# Designing a minibinder for ThiS, swap by swap

The target is ThiS from Vibrionaceae, a small sulfur carrier protein used in thiamine biosynthesis.

Target sequence: MAIIRIPTTMQKYTHHAVTVEVQGETVQAALEQLVTIHPELKQIIFSDNNQLKGYLNIFINEKNIREAEYLKTKISDDLELLLLPAVVGG

Starting binder, 89 residues: MSELERKVLERYRKAFKKNGLDDLEGLAALIAEYYETAKTPEERLRNARRIFGNPGGPDMPEIKTVKEARRLWKLALKAAREEIERKRQ

A model of the two together, with the target as the first chain:
Amino acid sequence: MAIIRIPTTMQKYTHHAVTVEVQGETVQAALEQLVTIHPELKQIIFSDNNQLKGYLNIFINEKNIREAEYLKTKISDDLELLLLPAVVGG
Amino acid sequence: MSELERKVLERYRKAFKKNGLDDLEGLAALIAEYYETAKTPEERLRNARRIFGNPGGPDMPEIKTVKEARRLWKLALKAAREEIERKRQ
Repeated sequence: MAIIRIPTTMQKYTHHAVTVEVQGETVQAALEQLVTIHPELKQIIFSDNNQLKGYLNIFINEKNIREAEYLKTKISDDLELLLLPAVVGG
Repeated sequence: MSELERKVLERYRKAFKKNGLDDLEGLAALIAEYYETAKTPEERLRNARRIFGNPGGPDMPEIKTVKEARRLWKLALKAAREEIERKRQ
């Protein structure tokens, strides 16, 4: 199972869980399971067209998923996904 | 202000203007969290490189010191909060 670390500002939507364990072969599948477990996160993580919110980035260990295959980036057990602020201009 | 700070501030301002108010408030909260919850100066520097340097663009100068990182964090929060206030008017 992969682990998603929940930012403090979002923990009210996970019933105060600091981490959520999820399954999935990709970042997208992991995020979809997260919002299935905690539906209130859907409108915070995904836009109305089911894309990742523009102010969010995902980081796996030491790498931004934008430098890999983005939401199609494959994940394995014991990886930690971080929700980072996205400061991509222009 | 250093050249790095100017480049990052310009990128922040452009990004912040494109966000709606709710998203910008979320973004500011995340920026503040990664600044406040880092357990060591080295972790704070590493997080700054993750957020400002990548995907901040390959042409951004390397962030070399904890002092530089802390200043960039504070400038980003200031810029985000200023834009939040403008959007609320």

The site on ThiS includes a largely nonpolar patch formed by Pro7, Met10, Tyr55, Leu84 and Pro85, along with the tail that runs through Val87 and Val88. The target's charged Lys53, Glu62 and Glu67 flank this surface. The starting binder meets it mainly with helices 2 and 3.

Binding changes, like the structures themselves, are computed rather than measured in the lab. Each round alters the incumbent, the best design so far, and is judged against it. Swaps carry forward only when they yield a new incumbent.

## Round 1

Q: Do valine in place of Arg11, phenylalanine in place of Leu30 and arginine in place of Asn54 cost any predicted binding?

A: Yes, a great deal. The incumbent's Leu30, on helix 2, nestles among target Pro7, Met10, Tyr55 and Pro85, while the other two positions make no lasting contact. The variant cannot be placed reliably. Phenylalanine may be too bulky here, though its effect is not isolated.

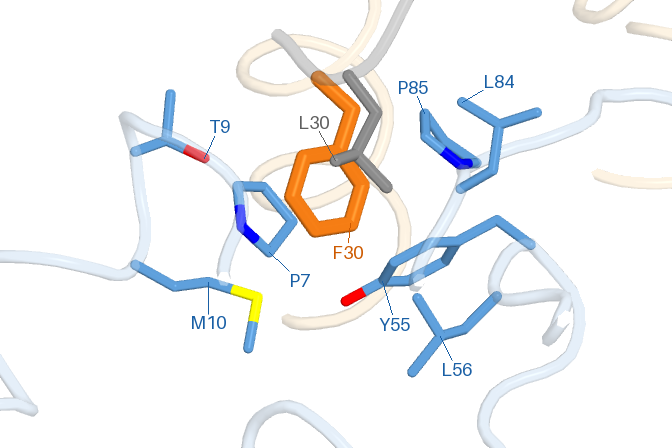
Phenylalanine (orange) in place of Leu30 (gray), with target residues including Pro7, Met10, Tyr55 and Pro85 (blue). Each close-up shows one of several predicted models, with close polar atoms joined by dashes; the description keeps to bonds found in a majority of the models.

## Round 2

Q: Do glutamine in place of Arg11, arginine in place of Lys14 and valine in place of Glu33 tighten or loosen the modelled complex?

A: They loosen it sharply, leaving no dependable pose. Neither helix 1 position has a steady partner in the incumbent, but Glu33 on helix 2 lies against target Pro7 and hydrogen-bonds to the backbone of Thr8. Valine's side chain cannot make that bond, a plausible cause.

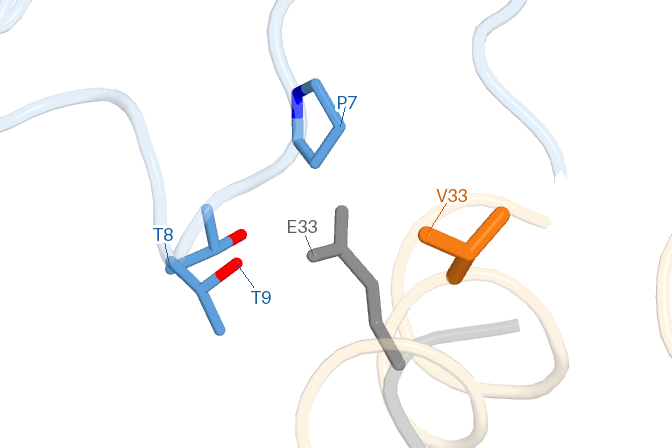
Valine in place of Glu33, overlaid on the earlier pose beside target Pro7, Thr8 and Thr9.

## Round 3

Q: Plainly, do glutamine in place of Lys18, leucine in place of Asp23 and tyrosine in place of Ile51 help or harm predicted binding?

A: They harm it badly, and the docking becomes uncertain. Leucine cannot keep Asp23's salt bridge to target Lys53. On helix 3, tyrosine may crowd the space Ile51 fills against target Leu84, Pro85 and Val87. Binder Lys18 has no regular contact to lose.

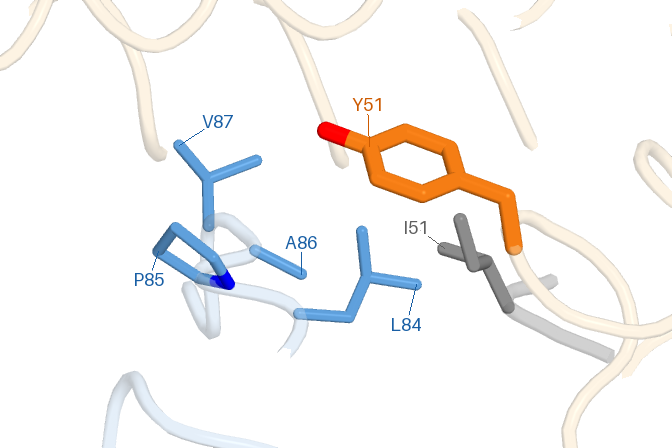
Tyrosine in place of Ile51, with target Leu84 through Val87.

## Round 4

Q: Is there a predicted binding cost to histidine in place of Tyr12, glutamate in place of Asp23 and phenylalanine in place of Ile51?

A: Yes, a large one, with no trustworthy pose. Binder Tyr12 and Ile51 both rest on target Val87 in the incumbent, and glutamate lengthens the side chain that pairs with target Lys53. Any of these changes in shape could be responsible.

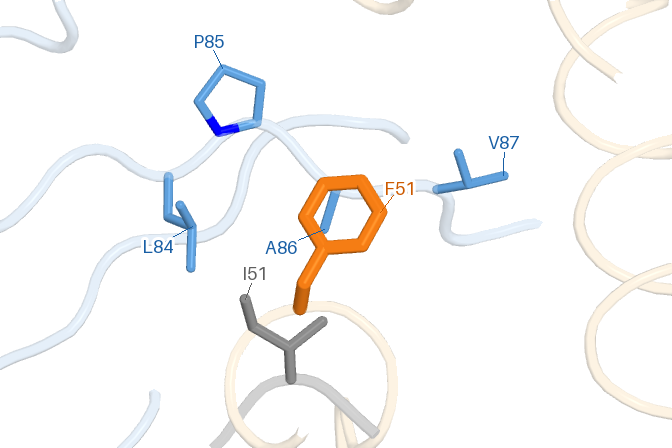
Phenylalanine in place of Ile51, with target Leu84 through Val87.

## Round 5

Q: In the model, does aspartate in place of Asn54 tighten or loosen the complex?

A: It loosens it. This binder loop position goes from having no steady partner to grazing target Val88, which does not explain the loss. The added negative charge may be unwelcome near target Glu67, but that is conjecture.

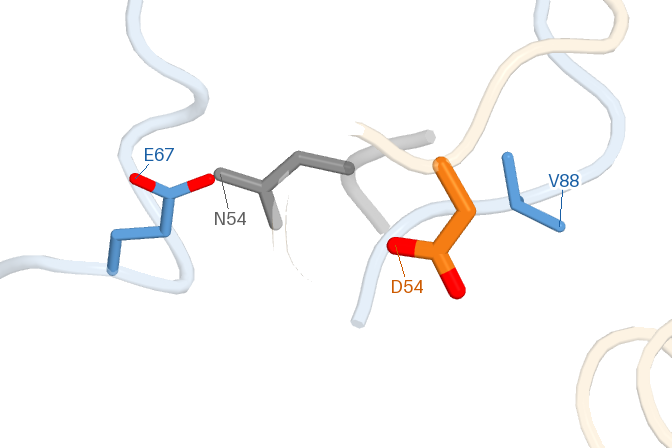
Aspartate in place of Asn54, with target Glu67 and Val88.

## Round 6

Q: Do valine in place of Ala29, histidine in place of Ile51 and tyrosine in place of Pro55 help or harm computed binding?

A: They harm it severely. In the incumbent, Ala29 touches target Thr9, and the loop residue Pro55 has no consistent contact. The variant finds no convincing position. One suspect is histidine, a polar ring where Ile51 meets nonpolar target residues.

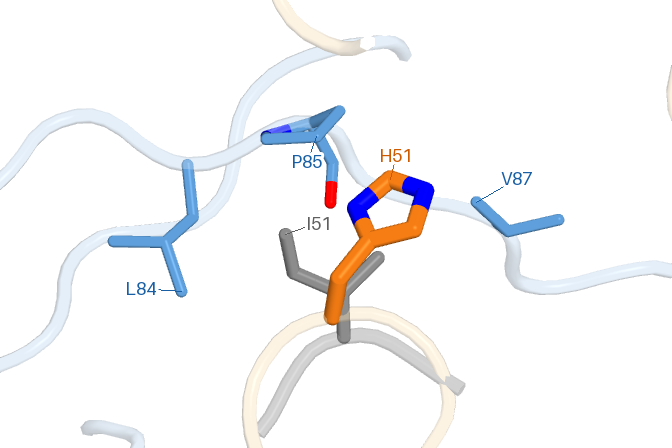
Histidine in place of Ile51, overlaid on the earlier pose beside target Leu84, Pro85 and Val87.

## Round 7

Q: Do tyrosine in place of Asn19, glutamate in place of Gly26 and lysine in place of Trp73 cost any predicted binding?

A: Yes, predicted binding is lost. Binder positions 19 and 26 go from brushing target Tyr55 to pressing against it, and Glu26 also reaches target Ile44. Position 73, on helix 4, stays out of steady contact. However, the binder shifts, and its Tyr34 loses both a hydrogen bond to the target's Leu83 backbone and contact with Pro85. The new contacts apparently fail to repay that disturbance.

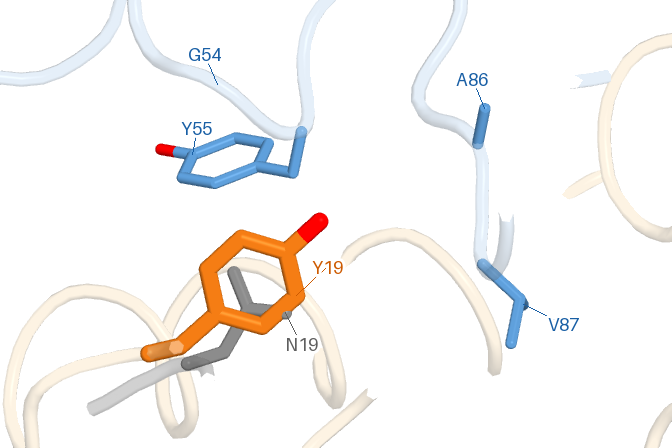
Tyrosine in place of Asn19, with target Gly54, Tyr55, Ala86 and Val87.

## Round 8

Q: Does glutamine in place of Ala15 tighten or loosen the modelled complex?

A: It loosens it. Ala15, on helix 1, only skims target Val87 and Val88. Glutamine makes fuller contact with Val88, but binder Leu30 loses touch with target Met10. The longer side chain may nudge the binder away from a more valuable contact.

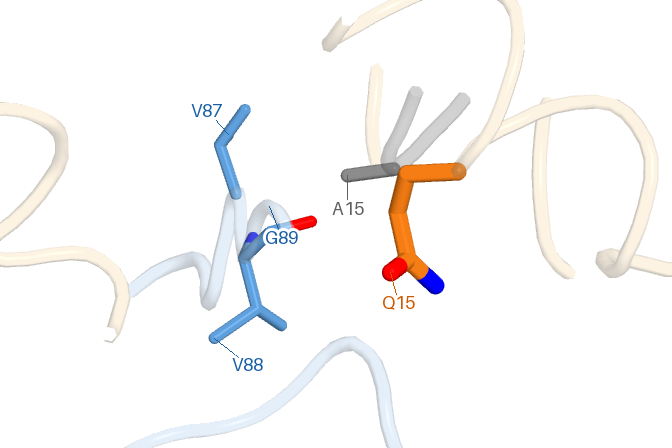
Glutamine in place of Ala15, with target Val87, Val88 and Gly89.

## Round 9

Q: Put simply, does lysine in place of Leu30 help or harm predicted binding?

A: It harms it greatly, and no reliable pose remains. This swap isolates position 30. Leucine suits the nonpolar surroundings of target Pro7, Met10, Tyr55 and Pro85, whereas lysine would probably bury a charge there without a partner.

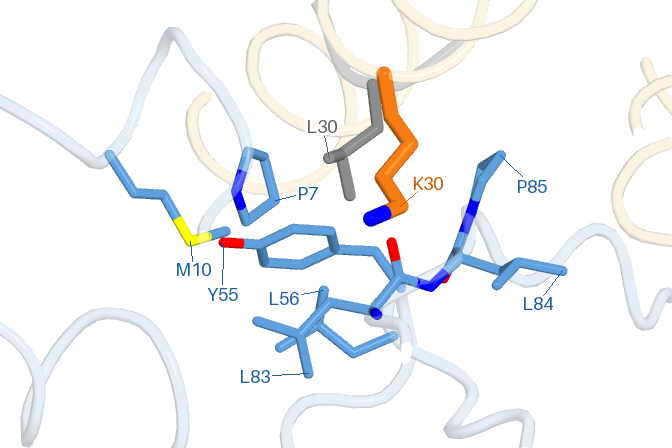
Lysine in place of Leu30, overlaid on the earlier pose among target Pro7, Met10, Tyr55 and Pro85.

## Round 10

Q: Does glutamine in place of Ile51 cost anything in computed binding?

A: Yes, heavily. This change alone leaves the binder's placement unresolved. Isoleucine offers a compact, branched hydrocarbon to target Leu84, Pro85 and Val87, and a flexible polar amide is likely a poor match for them.

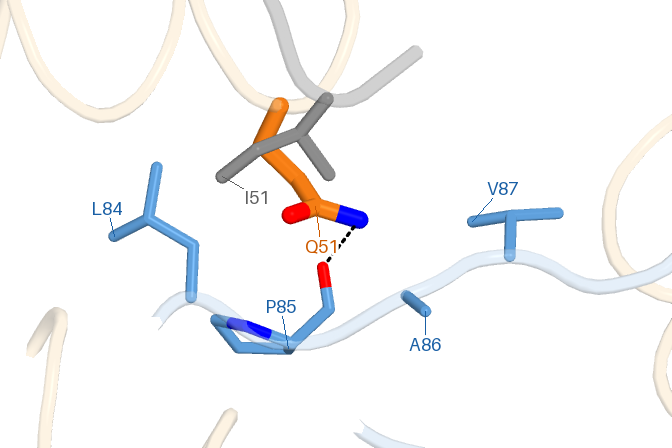
Glutamine in place of Ile51, with target Leu84 through Val87.

## Round 11

Q: Do serine in place of Ala15, methionine in place of Asn19 and lysine in place of Gly53 tighten or loosen the modelled complex?

A: They tighten it, and all three enter the new incumbent. Met19, in a loop, settles against target Tyr55, which asparagine only brushes. Binder Ser15 grazes target Val88, and binder Lys53 gains a faint contact with target Glu67. Elsewhere, binder Asp23 adds packing against the target's own Lys53, and binder Ile51 gains a backbone-to-backbone hydrogen bond with target Val87. Methionine suits an aromatic neighbour, but no single swap can claim the gain.

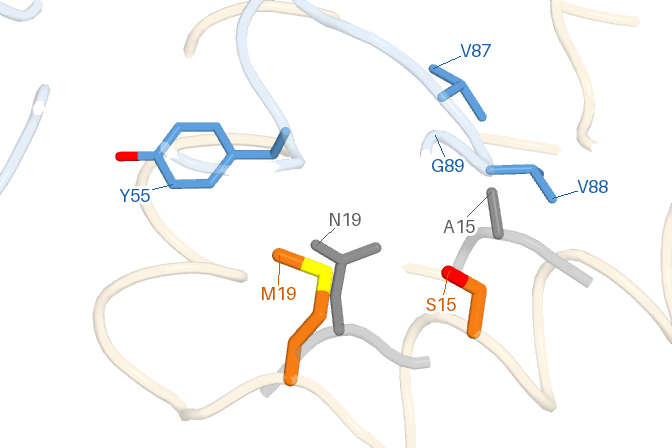
Serine in place of Ala15 and methionine in place of Asn19, with target Tyr55, Val87 and Val88.

## Round 12

Q: Does leucine in place of Ile51 help or harm predicted binding?

A: It harms it badly. Leucine still touches target Pro85 and Val87, but the backbone hydrogen bond to Val87 disappears. These side chains match in size and differ in where they branch, so the position seems to need isoleucine's shape as well as its nonpolar character.

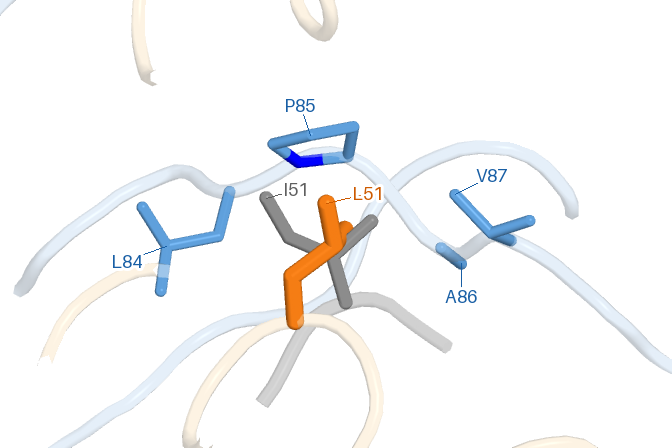
Leucine in place of Ile51, with target Leu84 through Val87.

## Round 13

Q: Does glutamate in place of Arg50 carry a cost in predicted binding?

A: Yes, it does. Arg50, on helix 3, lies across target Phe59 and Leu84 and forms a salt bridge with Glu62. Glutamate keeps only the Phe59 contact and brings negative charge close to target Glu67. The charge reversal probably outweighs a new contact between binder Phe16 and target Val87.

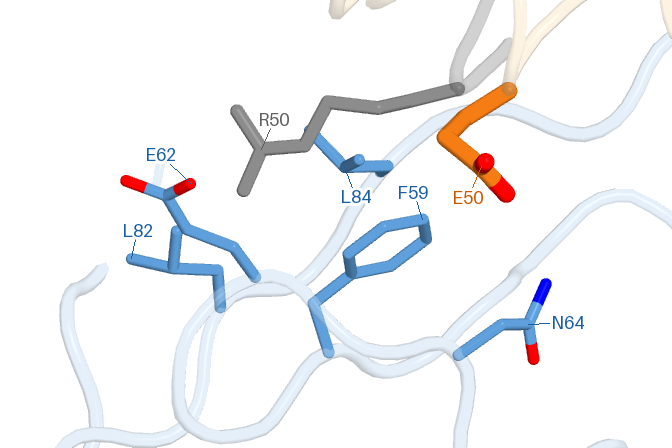
Glutamate in place of Arg50, with target Phe59, Glu62 and Leu84.

## Round 14

Q: In the model, do tryptophan in place of Tyr12, asparagine in place of Leu30 and valine in place of Pro55 tighten or loosen the complex?

A: They loosen it drastically, with no credible docking. Tryptophan adds bulk where Tyr12 meets target Val87 and Val88, while binder Pro55 has no steady contact to lose. Asparagine puts a polar group in Leu30's nonpolar seat, a likely problem given round 9.

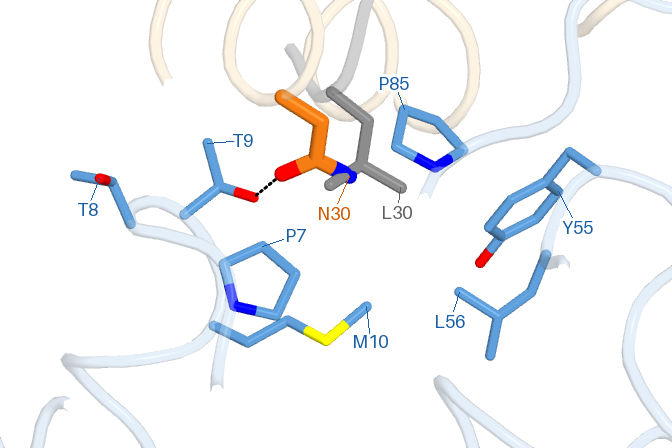
Asparagine in place of Leu30, with target Pro7, Met10, Tyr55 and Pro85.

## Round 15

Q: Do arginine in place of Leu27, isoleucine in place of Leu30 and tyrosine in place of Phe52 help or harm computed binding?

A: They harm it severely, and the pose becomes doubtful. In the incumbent, Leu27 rests on target Tyr55 and Pro85, and Phe52 on target Val87. The swaps add a charge and a hydroxyl at these contacts while reshaping position 30, so the cause cannot be singled out.

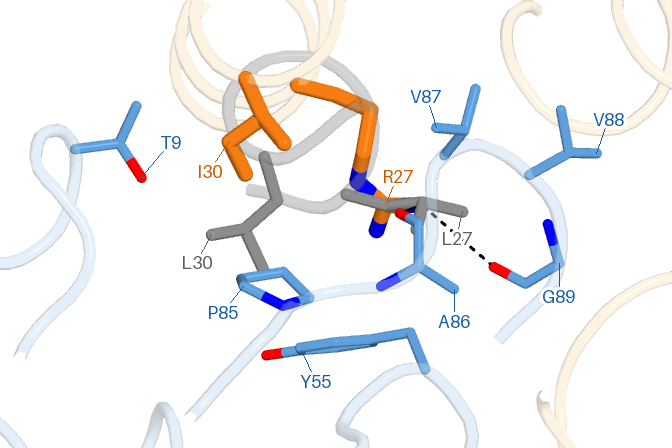
Isoleucine in place of Leu30 and arginine in place of Leu27, with target Thr9, Tyr55, Pro85 and Val87.

## Round 16

Q: Does methionine in place of Gly26 cost any predicted binding?

A: No, predicted binding improves, and Met26 joins the incumbent. Glycine scarcely reaches target Tyr55, whereas methionine extends from helix 2 to target Thr9, Met10, Ile44 and Tyr55, apparently filling a vacant, mostly nonpolar hollow.

Neighbouring contacts adjust. Target Thr9 trades packing with binder Ala29 for Leu30 and gains a hydrogen bond with Glu33. Target Val87 trades packing with binder Ile51 for Phe16, and binder Leu30 leaves target Tyr55.

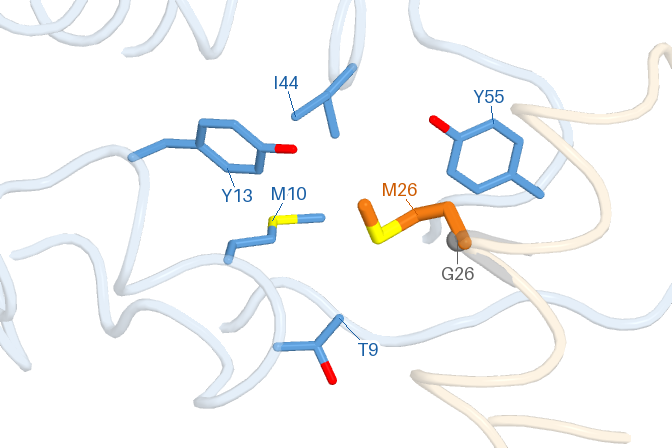
Methionine in place of Gly26, with target Thr9, Met10, Tyr13, Ile44 and Tyr55.

## Round 17

Q: Do isoleucine in place of Ala32, phenylalanine in place of Tyr34 and glutamine in place of Met60 tighten or loosen the modelled complex?

A: They tighten it, and all three carry forward. On helix 2, Phe34 gives up tyrosine's hydrogen bond to the target's Leu83 backbone, keeps contact with Leu84 and Pro85, and adds Pro7. A plain ring may suit this nonpolar patch better. Binder positions 32 and 60 have no steady target contact before or after, but could contribute indirectly.

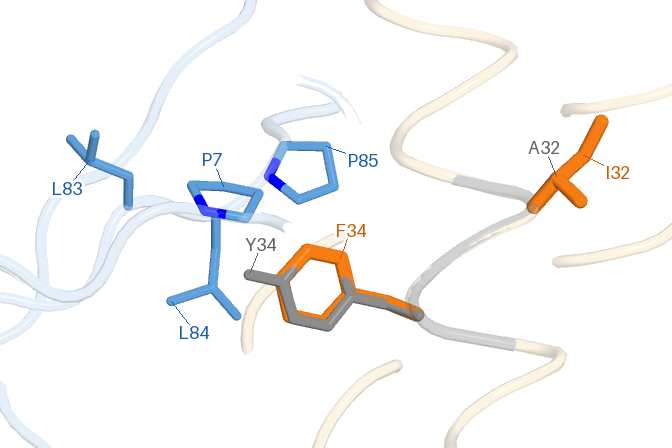
Phenylalanine in place of Tyr34 and isoleucine in place of Ala32, with target Pro7 and Leu83 through Pro85.

## Round 18

Q: Plainly, do methionine in place of Leu27, valine in place of Leu30 and phenylalanine in place of Asn54 help or harm predicted binding?

A: They harm it greatly. Met27 loses target Tyr55, and the shorter Val30 loses target Thr9 and Met10. Hydrogen bonds from binder Ser15 to the target's Val88 backbone and from binder Glu33 to target Thr9 also vanish. Phe54 gains packing against target Asn57, Arg66, Ala86 and Val88, but this and other new contacts apparently cannot offset the losses.

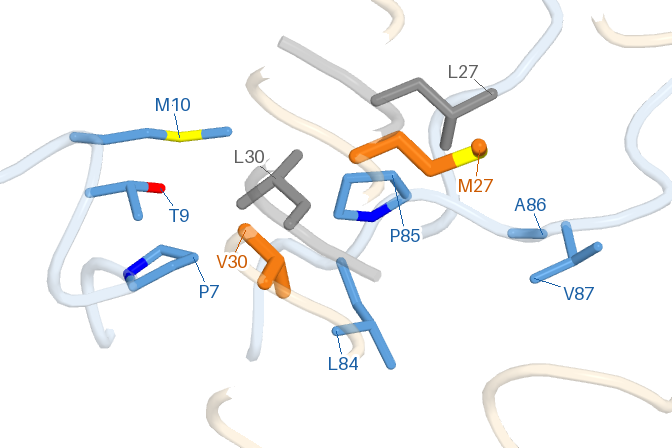
Valine in place of Leu30 and methionine in place of Leu27, with target Pro7, Thr9, Met10 and Pro85.

## Round 19

Q: Do glycine in place of Ala29, lysine in place of Arg46 and isoleucine in place of Arg50 cost any computed binding?

A: Yes, computed binding falls. Ile50 keeps contact with target Phe59 and Leu84 but loses the salt bridge to Glu62 and a backbone hydrogen bond to Asn57. Binder Lys46 now pairs with that glutamate, and Gly29's backbone bonds to target Thr9, yet binder Leu27 slips off target Pro85. Glycine may also destabilize helix 2, though the three effects are not separated.

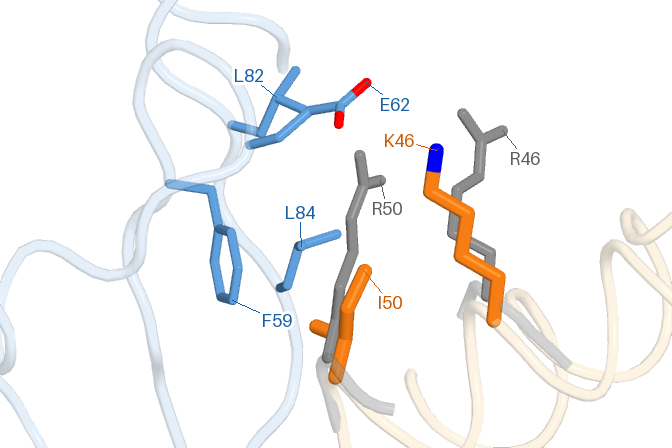
Isoleucine in place of Arg50 and lysine in place of Arg46, with target Phe59, Glu62, Leu82 and Leu84.

## The resulting design

The overall best is the incumbent from round 17, carrying Ser15, Met19, Met26, Ile32, Phe34, Lys53 and Gln60. It is predicted to bind far better than the start, and its interface is modelled with confidence.

Final sequence: MSELERKVLERYRKSFKKMGLDDLEMLAALIIEFYETAKTPEERLRNARRIFKNPGGPDQPEIKTVKEARRLWKLALKAAREEIERKRQ

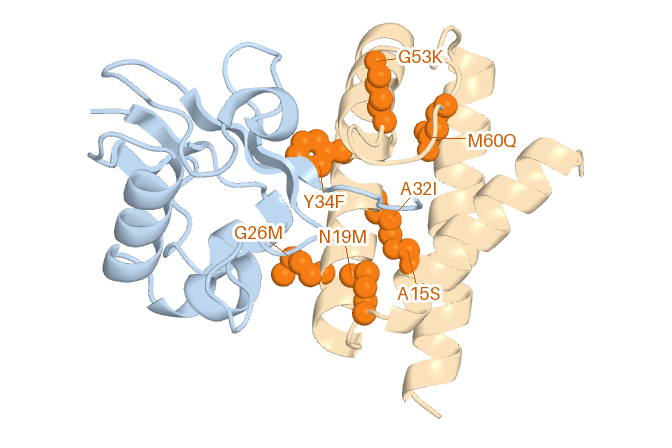
The whole final complex, with the target pale blue, the binder pale orange and side chains that differ from the start as orange spheres.

## What ThiS wants from a binder

The predictions favor a closely fitted nonpolar face on helix 2. Methionine at 26 reaches target Met10, Ile44 and Tyr55, while leucines at 27 and 30 and phenylalanine at 34 gather around target Pro85. On helix 3, they favor isoleucine at 51, whose backbone bonds to target Val87, with the binder's aromatic Tyr12, Phe16 and Phe52 surrounding that valine. Single swaps give the firmest support to Met26, Leu30 and Ile51, whereas Ser15, Met19 and Phe34 succeed only as members of groups.

Around this core, the favored design keeps complementary polar partners: Asp23 for target Lys53, Arg50 for target Glu62, Glu33 for target Thr8 and Thr9, and a small serine at 15 for the target's Val88 backbone.

The predictions argue against lysine at 30, glutamine or even leucine at 51, acidic residues at 50 or 54, and glutamine at 15. Every variant that replaces Leu30 or Ile51 fares far worse in the model, so keep both and look for unfilled space nearby.